# Shaping a minibinder against a DNA repair methyltransferase

The starting design is a 75-residue minibinder that lays its second and third helices, and the loop between them, against methylated-DNA--[protein]-cysteine S-methyltransferase.

Target sequence: MPPEEEEGLLRCWIEGEEVPWEILDLSSLTEFQKEVLKSVASIPPGETLTYGQVAERIGKPKAARAVGQAVGKNPFPLIIPCHRVVGSKDLGGYSSGLDLKRRLLDIERDICPK

Starting design: QEEKMSKEEAIKEFKEFAEEFVEEMAEKYGLDKEIAEELLDLIISQLKHLKGTFYFFVIFKVFKKFLLLLVLRKR

Folding the sequences together gives this model.
Amino acid sequence: MPPEEEEGLLRCWIEGEEVPWEILDLSSLTEFQKEVLKSVASIPPGETLTYGQVAERIGKPKAARAVGQAVGKNPFPLIIPCHRVVGSKDLGGYSSGLDLKRRLLDIERDICPK
Amino acid sequence: QEEKMSKEEAIKEFKEFAEEFVEEMAEKYGLDKEIAEELLDLIISQLKHLKGTFYFFVIFKVFKKFLLLLVLRKR
């Protein structure tokens, strides 16, 4: 791959870190659900959090099941990286199927090891 | 003019453009088309939730990011 395109790939990856909240129609979601998705948006590529860990982050440590429901209502997969939220013993759920979730996590881990 | 191209028409045009882009990437860099098409289907499903069709370029930028990650993975 040309060095110029390699640099462009890195720049696109960095620029994709910020979720463009202002253009997303989240009006169907409760304030709790938005708070969950905001926390999810902070998970870097190559990393994961469990549903319980997200619940802890938003100050509601007993709400892991409700976090899972909020993650499942994410209307913008990939932009809001809900594939990075997993169960403590398994991948949990994913609206587009667990096979895609696993592939996305594998790709991100391979490219962005931490 | 048809200032508001229907969202359906804009989605169709986006899909056609994105499919051509996937073909180009596969031809030039050996992209895994199976996962690329799954990502495209996922992205297409989101377009109706954007506040306007003008913002489709943002979605394409995200899609392109993940396609480029697929290319890098083959290295």

Binder helix 2 runs along the target loop from P75 to I79. The binder's connecting loop meets target E22 to D25, and helix 3 reaches the target helices carrying W13 and I107.

Structures and effects on binding alike come from a model's assessment of the interface, not from measurement. Each candidate is made from, and compared with, the parent, meaning the best design so far.

## Both helices and their connecting loop

Binder V62 touches target I79, while binder L68 has no steady partner. Is the V62Y+L68R candidate worse at binding than the parent?

No, it is predicted to be about equivalent, and the parent stays. Y62 still touches target I79, and R68 reaches target M1 and L9, but the added contacts bring no evident gain.

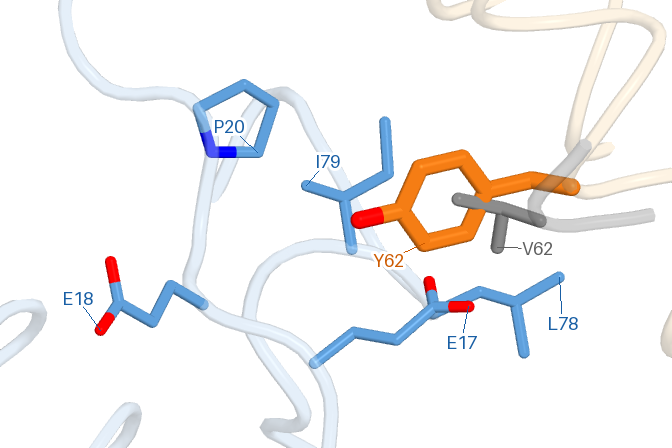
V62Y, with the old side chain in gray, the new in orange, and target E18, P20 and I79 in blue. These views use one predicted model apiece and draw its polar contacts as dashes; only those that persist from model to model count as bonds in the text.

Binder L50 rests on target I23 and F76, and binder K65 on target W13. Should L50Y+K65M be considered a downgrade?

Yes, a large predicted downgrade. The binder cannot be placed reliably on the target, so there are no contacts to show which mutation is responsible.

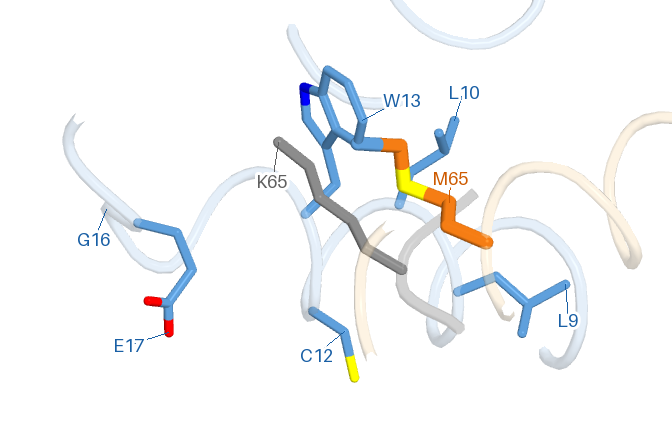
K65M beside target L10, W13 and G16.

Binder Q46 touches target F76 and P77, hydrogen bonding to the latter's backbone, and binder L50 touches target I23 and F76. Should we expect Q46M+L50I to leave binding intact, or change it?

Change it for the better, by prediction, and this becomes the parent. M46 gives up the hydrogen bond but adds target L78 and I79, while I50 keeps leucine's partners. A nonpolar residue may suit this greasy target loop, though neither mutation can be credited alone.

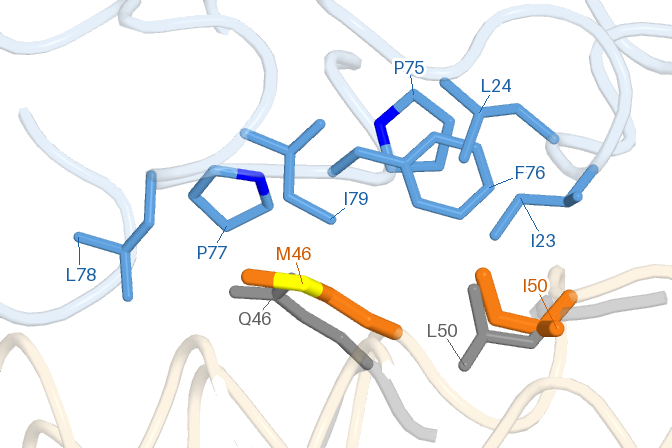
Q46M+L50I among target I23, F76, P77, L78 and I79.

In this parent, binder R73 touches only target I107. Does R73H leave the target bound more firmly?

Yes, more firmly in the model, and H73 is carried forward. From the end of helix 3 it contacts target D106, I107 and D110, hydrogen bonding to D110. The compact ring probably positions a polar group better than flexible arginine does.

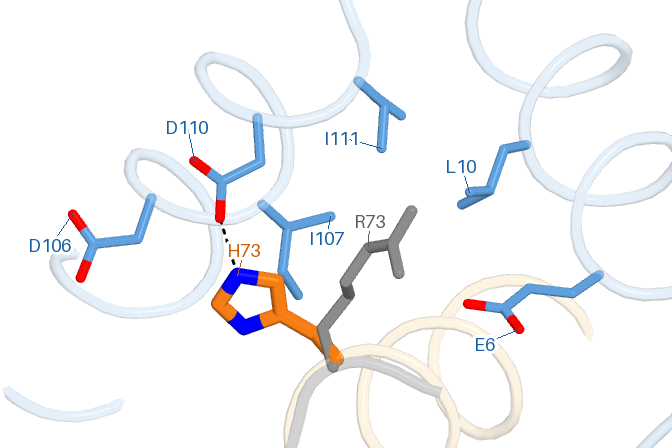
R73H beside target D106, I107 and D110.

Binder H49, ending helix 2, lies against target P75 and F76 and shares a backbone hydrogen bond with target D25. Is H49I bad news for binding?

Yes, the prediction is bad news. I49 keeps the packing but loses the hydrogen bond, and binder I50 leaves target F76. Isoleucine branches near the backbone and may disturb the turn into the loop.

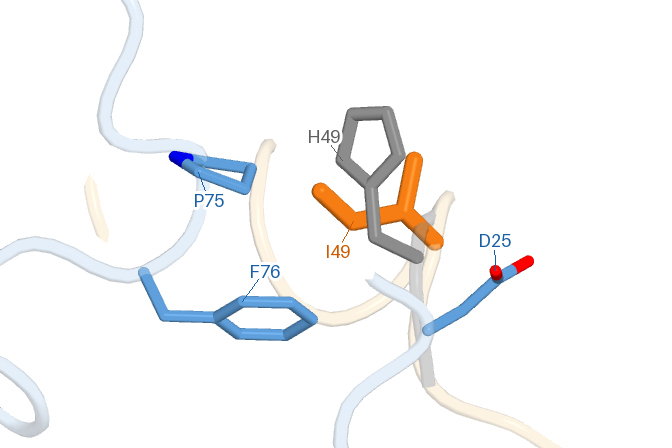
H49I with target D25, P75 and F76.

Binder M46 now touches target F76, P77 and I79. Is the M46A candidate worse at binding than the parent?

No, it is predicted to be better, and becomes the parent. A46 touches only target F76, but binder L39, V58 and I59 gain target L100, P20 and I79, respectively. A small side chain plausibly lets both helices settle closer.

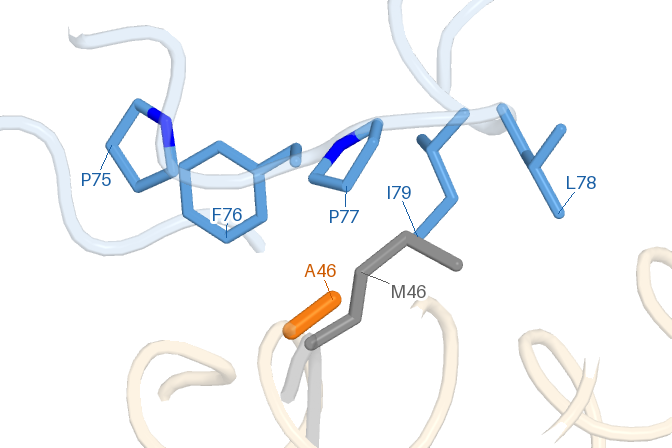
M46A facing target P75 through I79.

## The early turns of helix 3

Binder V62 sits against target I79. Should V62Y on its own be considered a downgrade?

Yes, a computed downgrade. Y62 adds target P20 and a hydrogen bond to the target's E18 backbone, but binder V58 loses P20. The ring may displace useful packing. Its earlier neutral showing involved both L68R and a different parent.

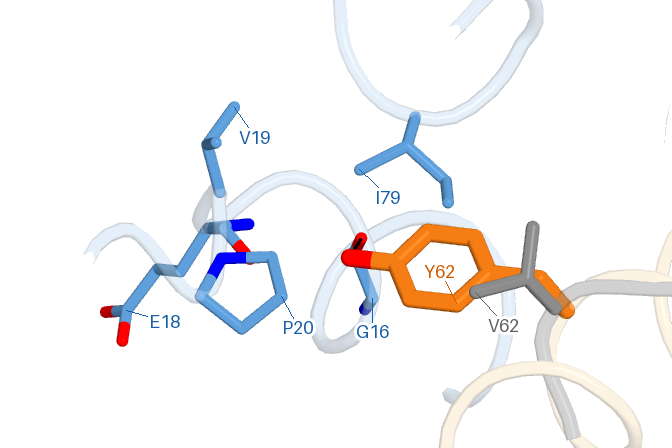
V62Y near target E18, P20 and I79.

Binder V58 nestles against target P20 and I23. Should we expect V58S to leave binding intact, or change it?

Change it for the worse, the model predicts. S58 has no steady partner, and binder K51 loses its hydrogen bond to the target's E22 backbone. Serine seems to surrender nonpolar contact with nothing in return.

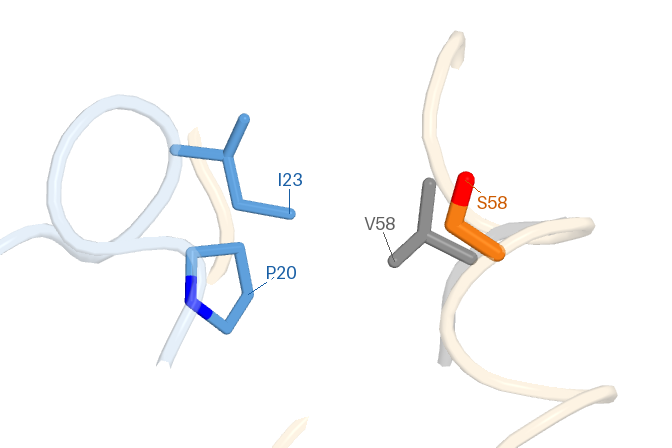
V58S opposite target P20 and I23.

Binder Y55 touches target I23, and binder I59 touches target I79. Does Y55F+I59W leave the target bound more firmly?

No, far less firmly, as modelled. F55 makes no lasting contact, W59 stays on target I79, and helix 2 contacts rearrange. Tryptophan's bulk or the missing hydroxyl could be responsible.

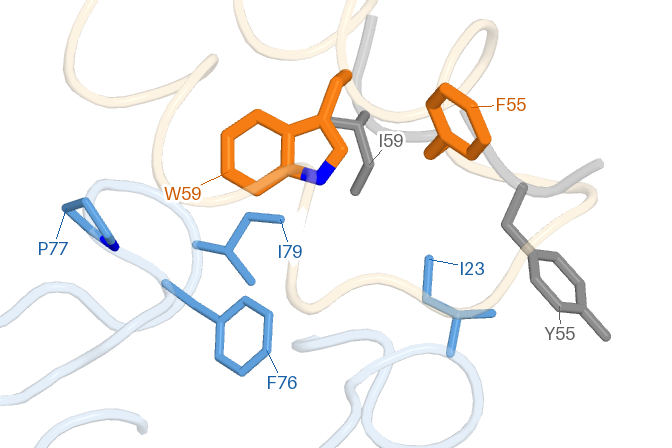
Y55F+I59W with target I23, F76, P77 and I79.

Binder Y55 leans on target I23, and binder L68 now meets target L9. Is Y55L+L68Q bad news for binding?

Yes, very bad news in the prediction. L55 reaches target P20 and I23, but Q68 finds no steady partner, and the binder loses contacts with target F76, L78 and L100. Either mutation might unsettle how it sits.

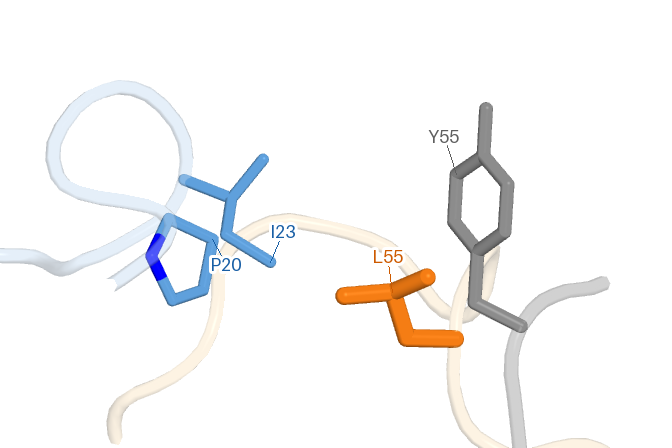
Y55L near target P20 and I23, with the old binder laid onto the new pose.

## The patch around target L78

Binder L39, in helix 2, lies against target L78 and L100. Is the L39H candidate worse at binding than the parent?

Yes, it is predicted to be far worse. H39 keeps both partners and even adds target L104. Burying a polar ring among leucines probably costs more than the extra contact returns.

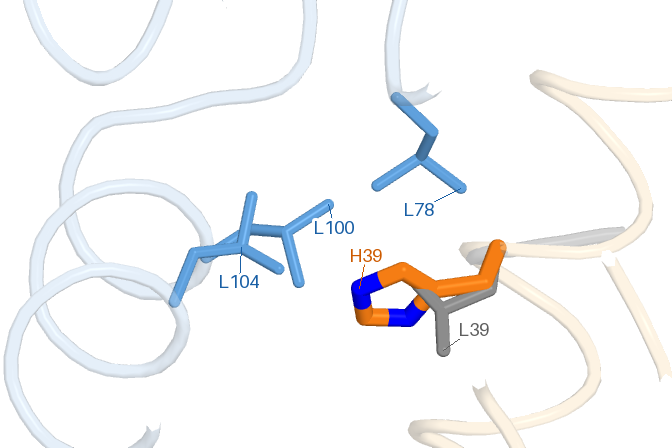
L39H among target L78, L100 and L104.

Binder L39 covers target L78 and L100, and binder L69 meets target W13, I107 and I111. Should L39Q+L69Y be considered a downgrade?

Yes, a severe predicted downgrade, with no dependable placement of the binder. A polar residue at 39 may again be costly, but the part played by Y69 is unknown.

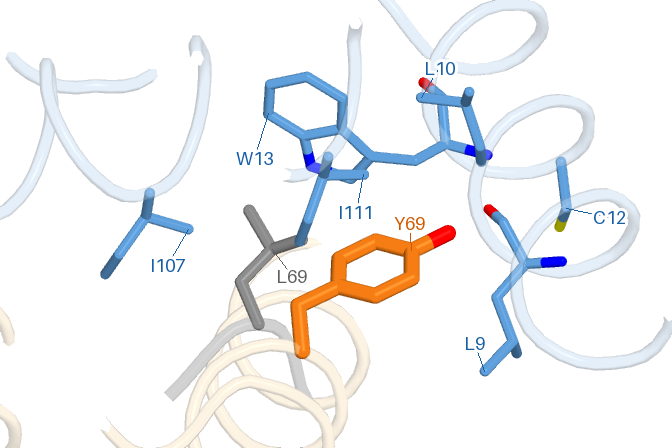
L69Y near target W13, I107 and I111, with the candidate laid onto the earlier design's pose.

## The target's E22 to D25 edge and W13

Binder H49 touches target P75 and F76 and pairs with the D25 backbone, while binder K65 lies on target W13 and hydrogen bonds to the target's G16 backbone. Should we expect H49A+K65F to leave binding intact, or change it?

Change it, much for the worse in the model. A49 keeps histidine's contacts, whereas F65 trades both partners for target L10. That casts suspicion on K65F without isolating it, and binder A46 and I50 also leave target F76.

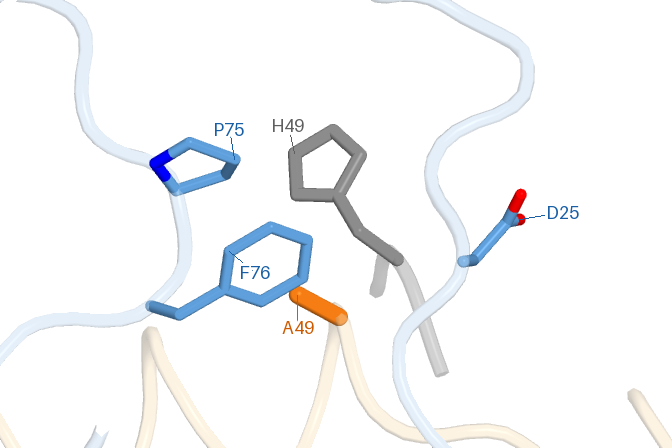
H49A beside target D25, P75 and F76.

Binder K51 runs along target E22 to D25, hydrogen bonding to the E22 and I23 backbones, and binder K65 engages target W13 and G16. Does K51Q+K65L leave the target bound more firmly?

No, far less firmly by prediction, and no trustworthy arrangement emerges. Lysine's long carbon chain and hydrogen-bonding tip may matter at either site.

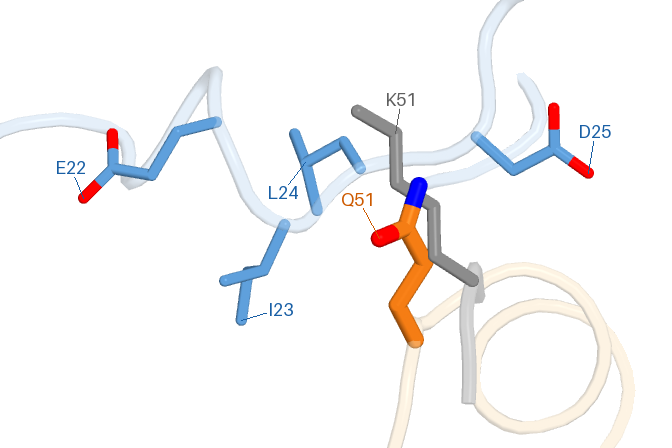
K51Q along target E22 through D25.

## The helical faces across the site

Binder F66 contacts target L78 and L104, and binder L72 contacts target L9. Is F66L+L72K bad news for binding?

Yes, it is bad news, as computed. The binder shifts, L66 meets target L10 instead, and K72 has no steady partner. Binder L39 and L42 both leave target L78, suggesting that one or both replaced residues help seat the helices.

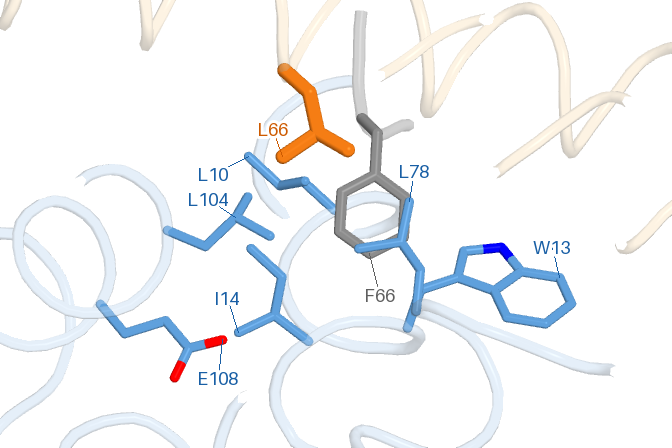
F66L among target L10, W13, L78 and L104.

Binder V58 rests on target P20 and I23. Is the V58R candidate worse at binding than the parent?

Yes, far worse in the prediction. The binder moves, R58 meets target E6, and contacts with target F76 and W13 are lost. The long, positive side chain may be hard to accommodate in the original position.

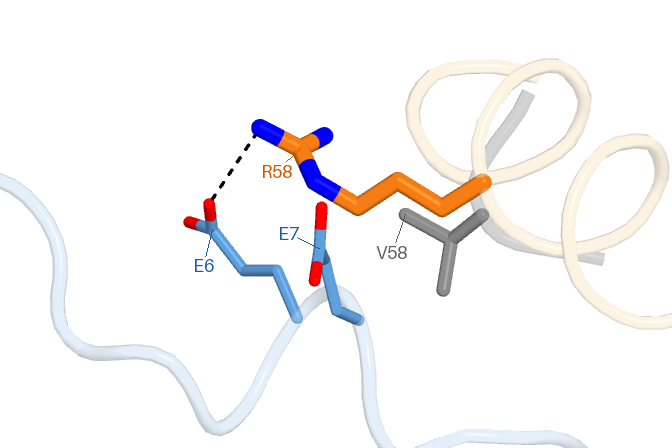
V58R near target E6 and E7, with the old binder laid onto the new pose.

Binder H73 touches target I107 and D110, hydrogen bonding to the latter. Should H73F be considered a downgrade?

Yes, a predicted downgrade. F73 lies on target I107 and I111 but cannot make that hydrogen bond. Histidine's advantage therefore seems to involve its polarity as well as its shape.

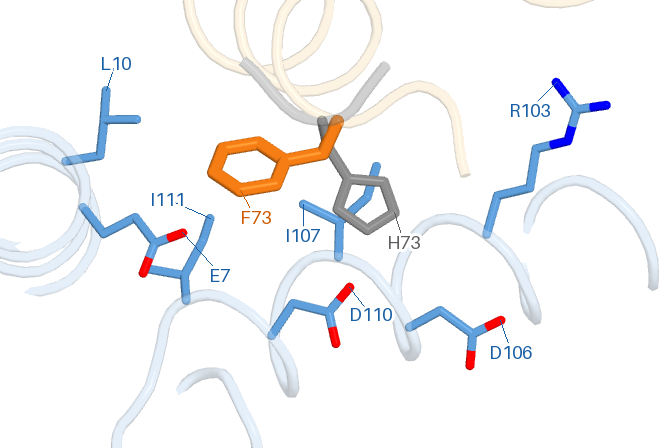
H73F with target I107, D110 and I111.

Binder L42 spans target P77, L78, Y94 and S96. Should we expect L42V to leave binding intact, or change it?

Change it, with a large predicted loss. V42 keeps only target P77 and L78. Valine is just as greasy in character, but appears too short to bridge the two target loops.

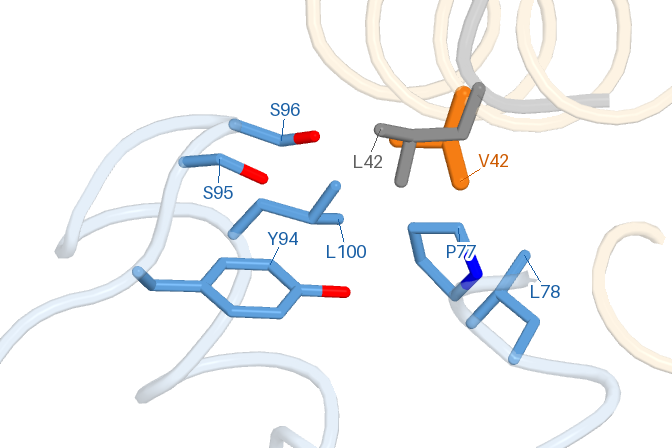
L42V among target P77, L78, Y94 and S96.

Binder V58 meets target P20 and I23, and binder F66 meets target L78 and L104. Does V58E+F66W leave the target bound more firmly?

Yes, more firmly as modelled, and both mutations are kept. E58 only grazes target I23, while W66 retains phenylalanine's partners and adds target H83, I107 and E108. The larger ring may outweigh lost packing at 58, but neither mutation is tested alone.

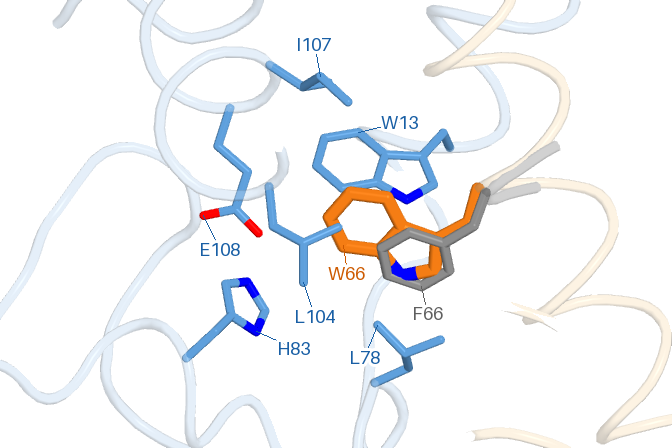
F66W among target L78, H83, L104, I107 and E108.

## The whole interface

The best design carries Q46A+L50I+V58E+F66W+R73H. It is predicted to bind far better than the starting design, and its interface is modelled with confidence.

Final design: QEEKMSKEEAIKEFKEFAEEFVEEMAEKYGLDKEIAEELLDLIISALKHIKGTFYFFEIFKVFKKWLLLLVLHKR

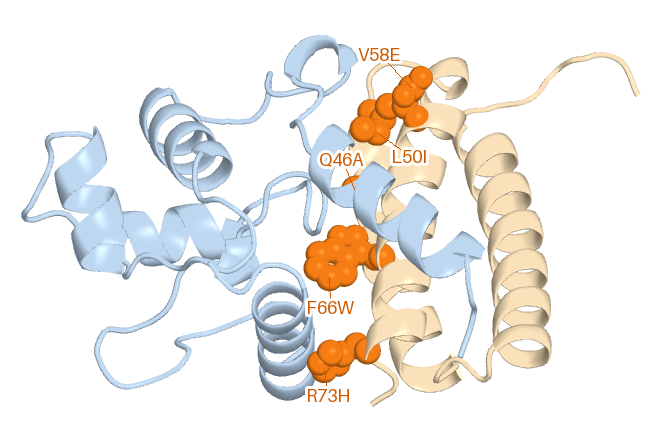
The final complex, with the target pale blue, the binder pale orange and side chains that differ from the start as orange spheres.

The predictions favor a nonpolar core over target L78 and its neighbors: leucine at binder 39, leucine's full reach at 42, and a large aromatic at 66, where tryptophan succeeds alongside E58. Binder 46 does best small, facing target F76.

Around that core, they favor well-placed hydrogen bonds: binder H73 to target D110, and binder H49 and K51 to the target backbone from E22 to D25. They also support keeping binder Y55, I59, K65 and L69, although these, like K51, are changed only in paired mutations.

They disfavor polar residues at binder 39, shortening at 42, isoleucine at 49, serine or arginine at 58, tyrosine alone at 62 and phenylalanine at 73. On this target, a side chain that lets both helices sit well appears to be worth more than one that simply touches more residues.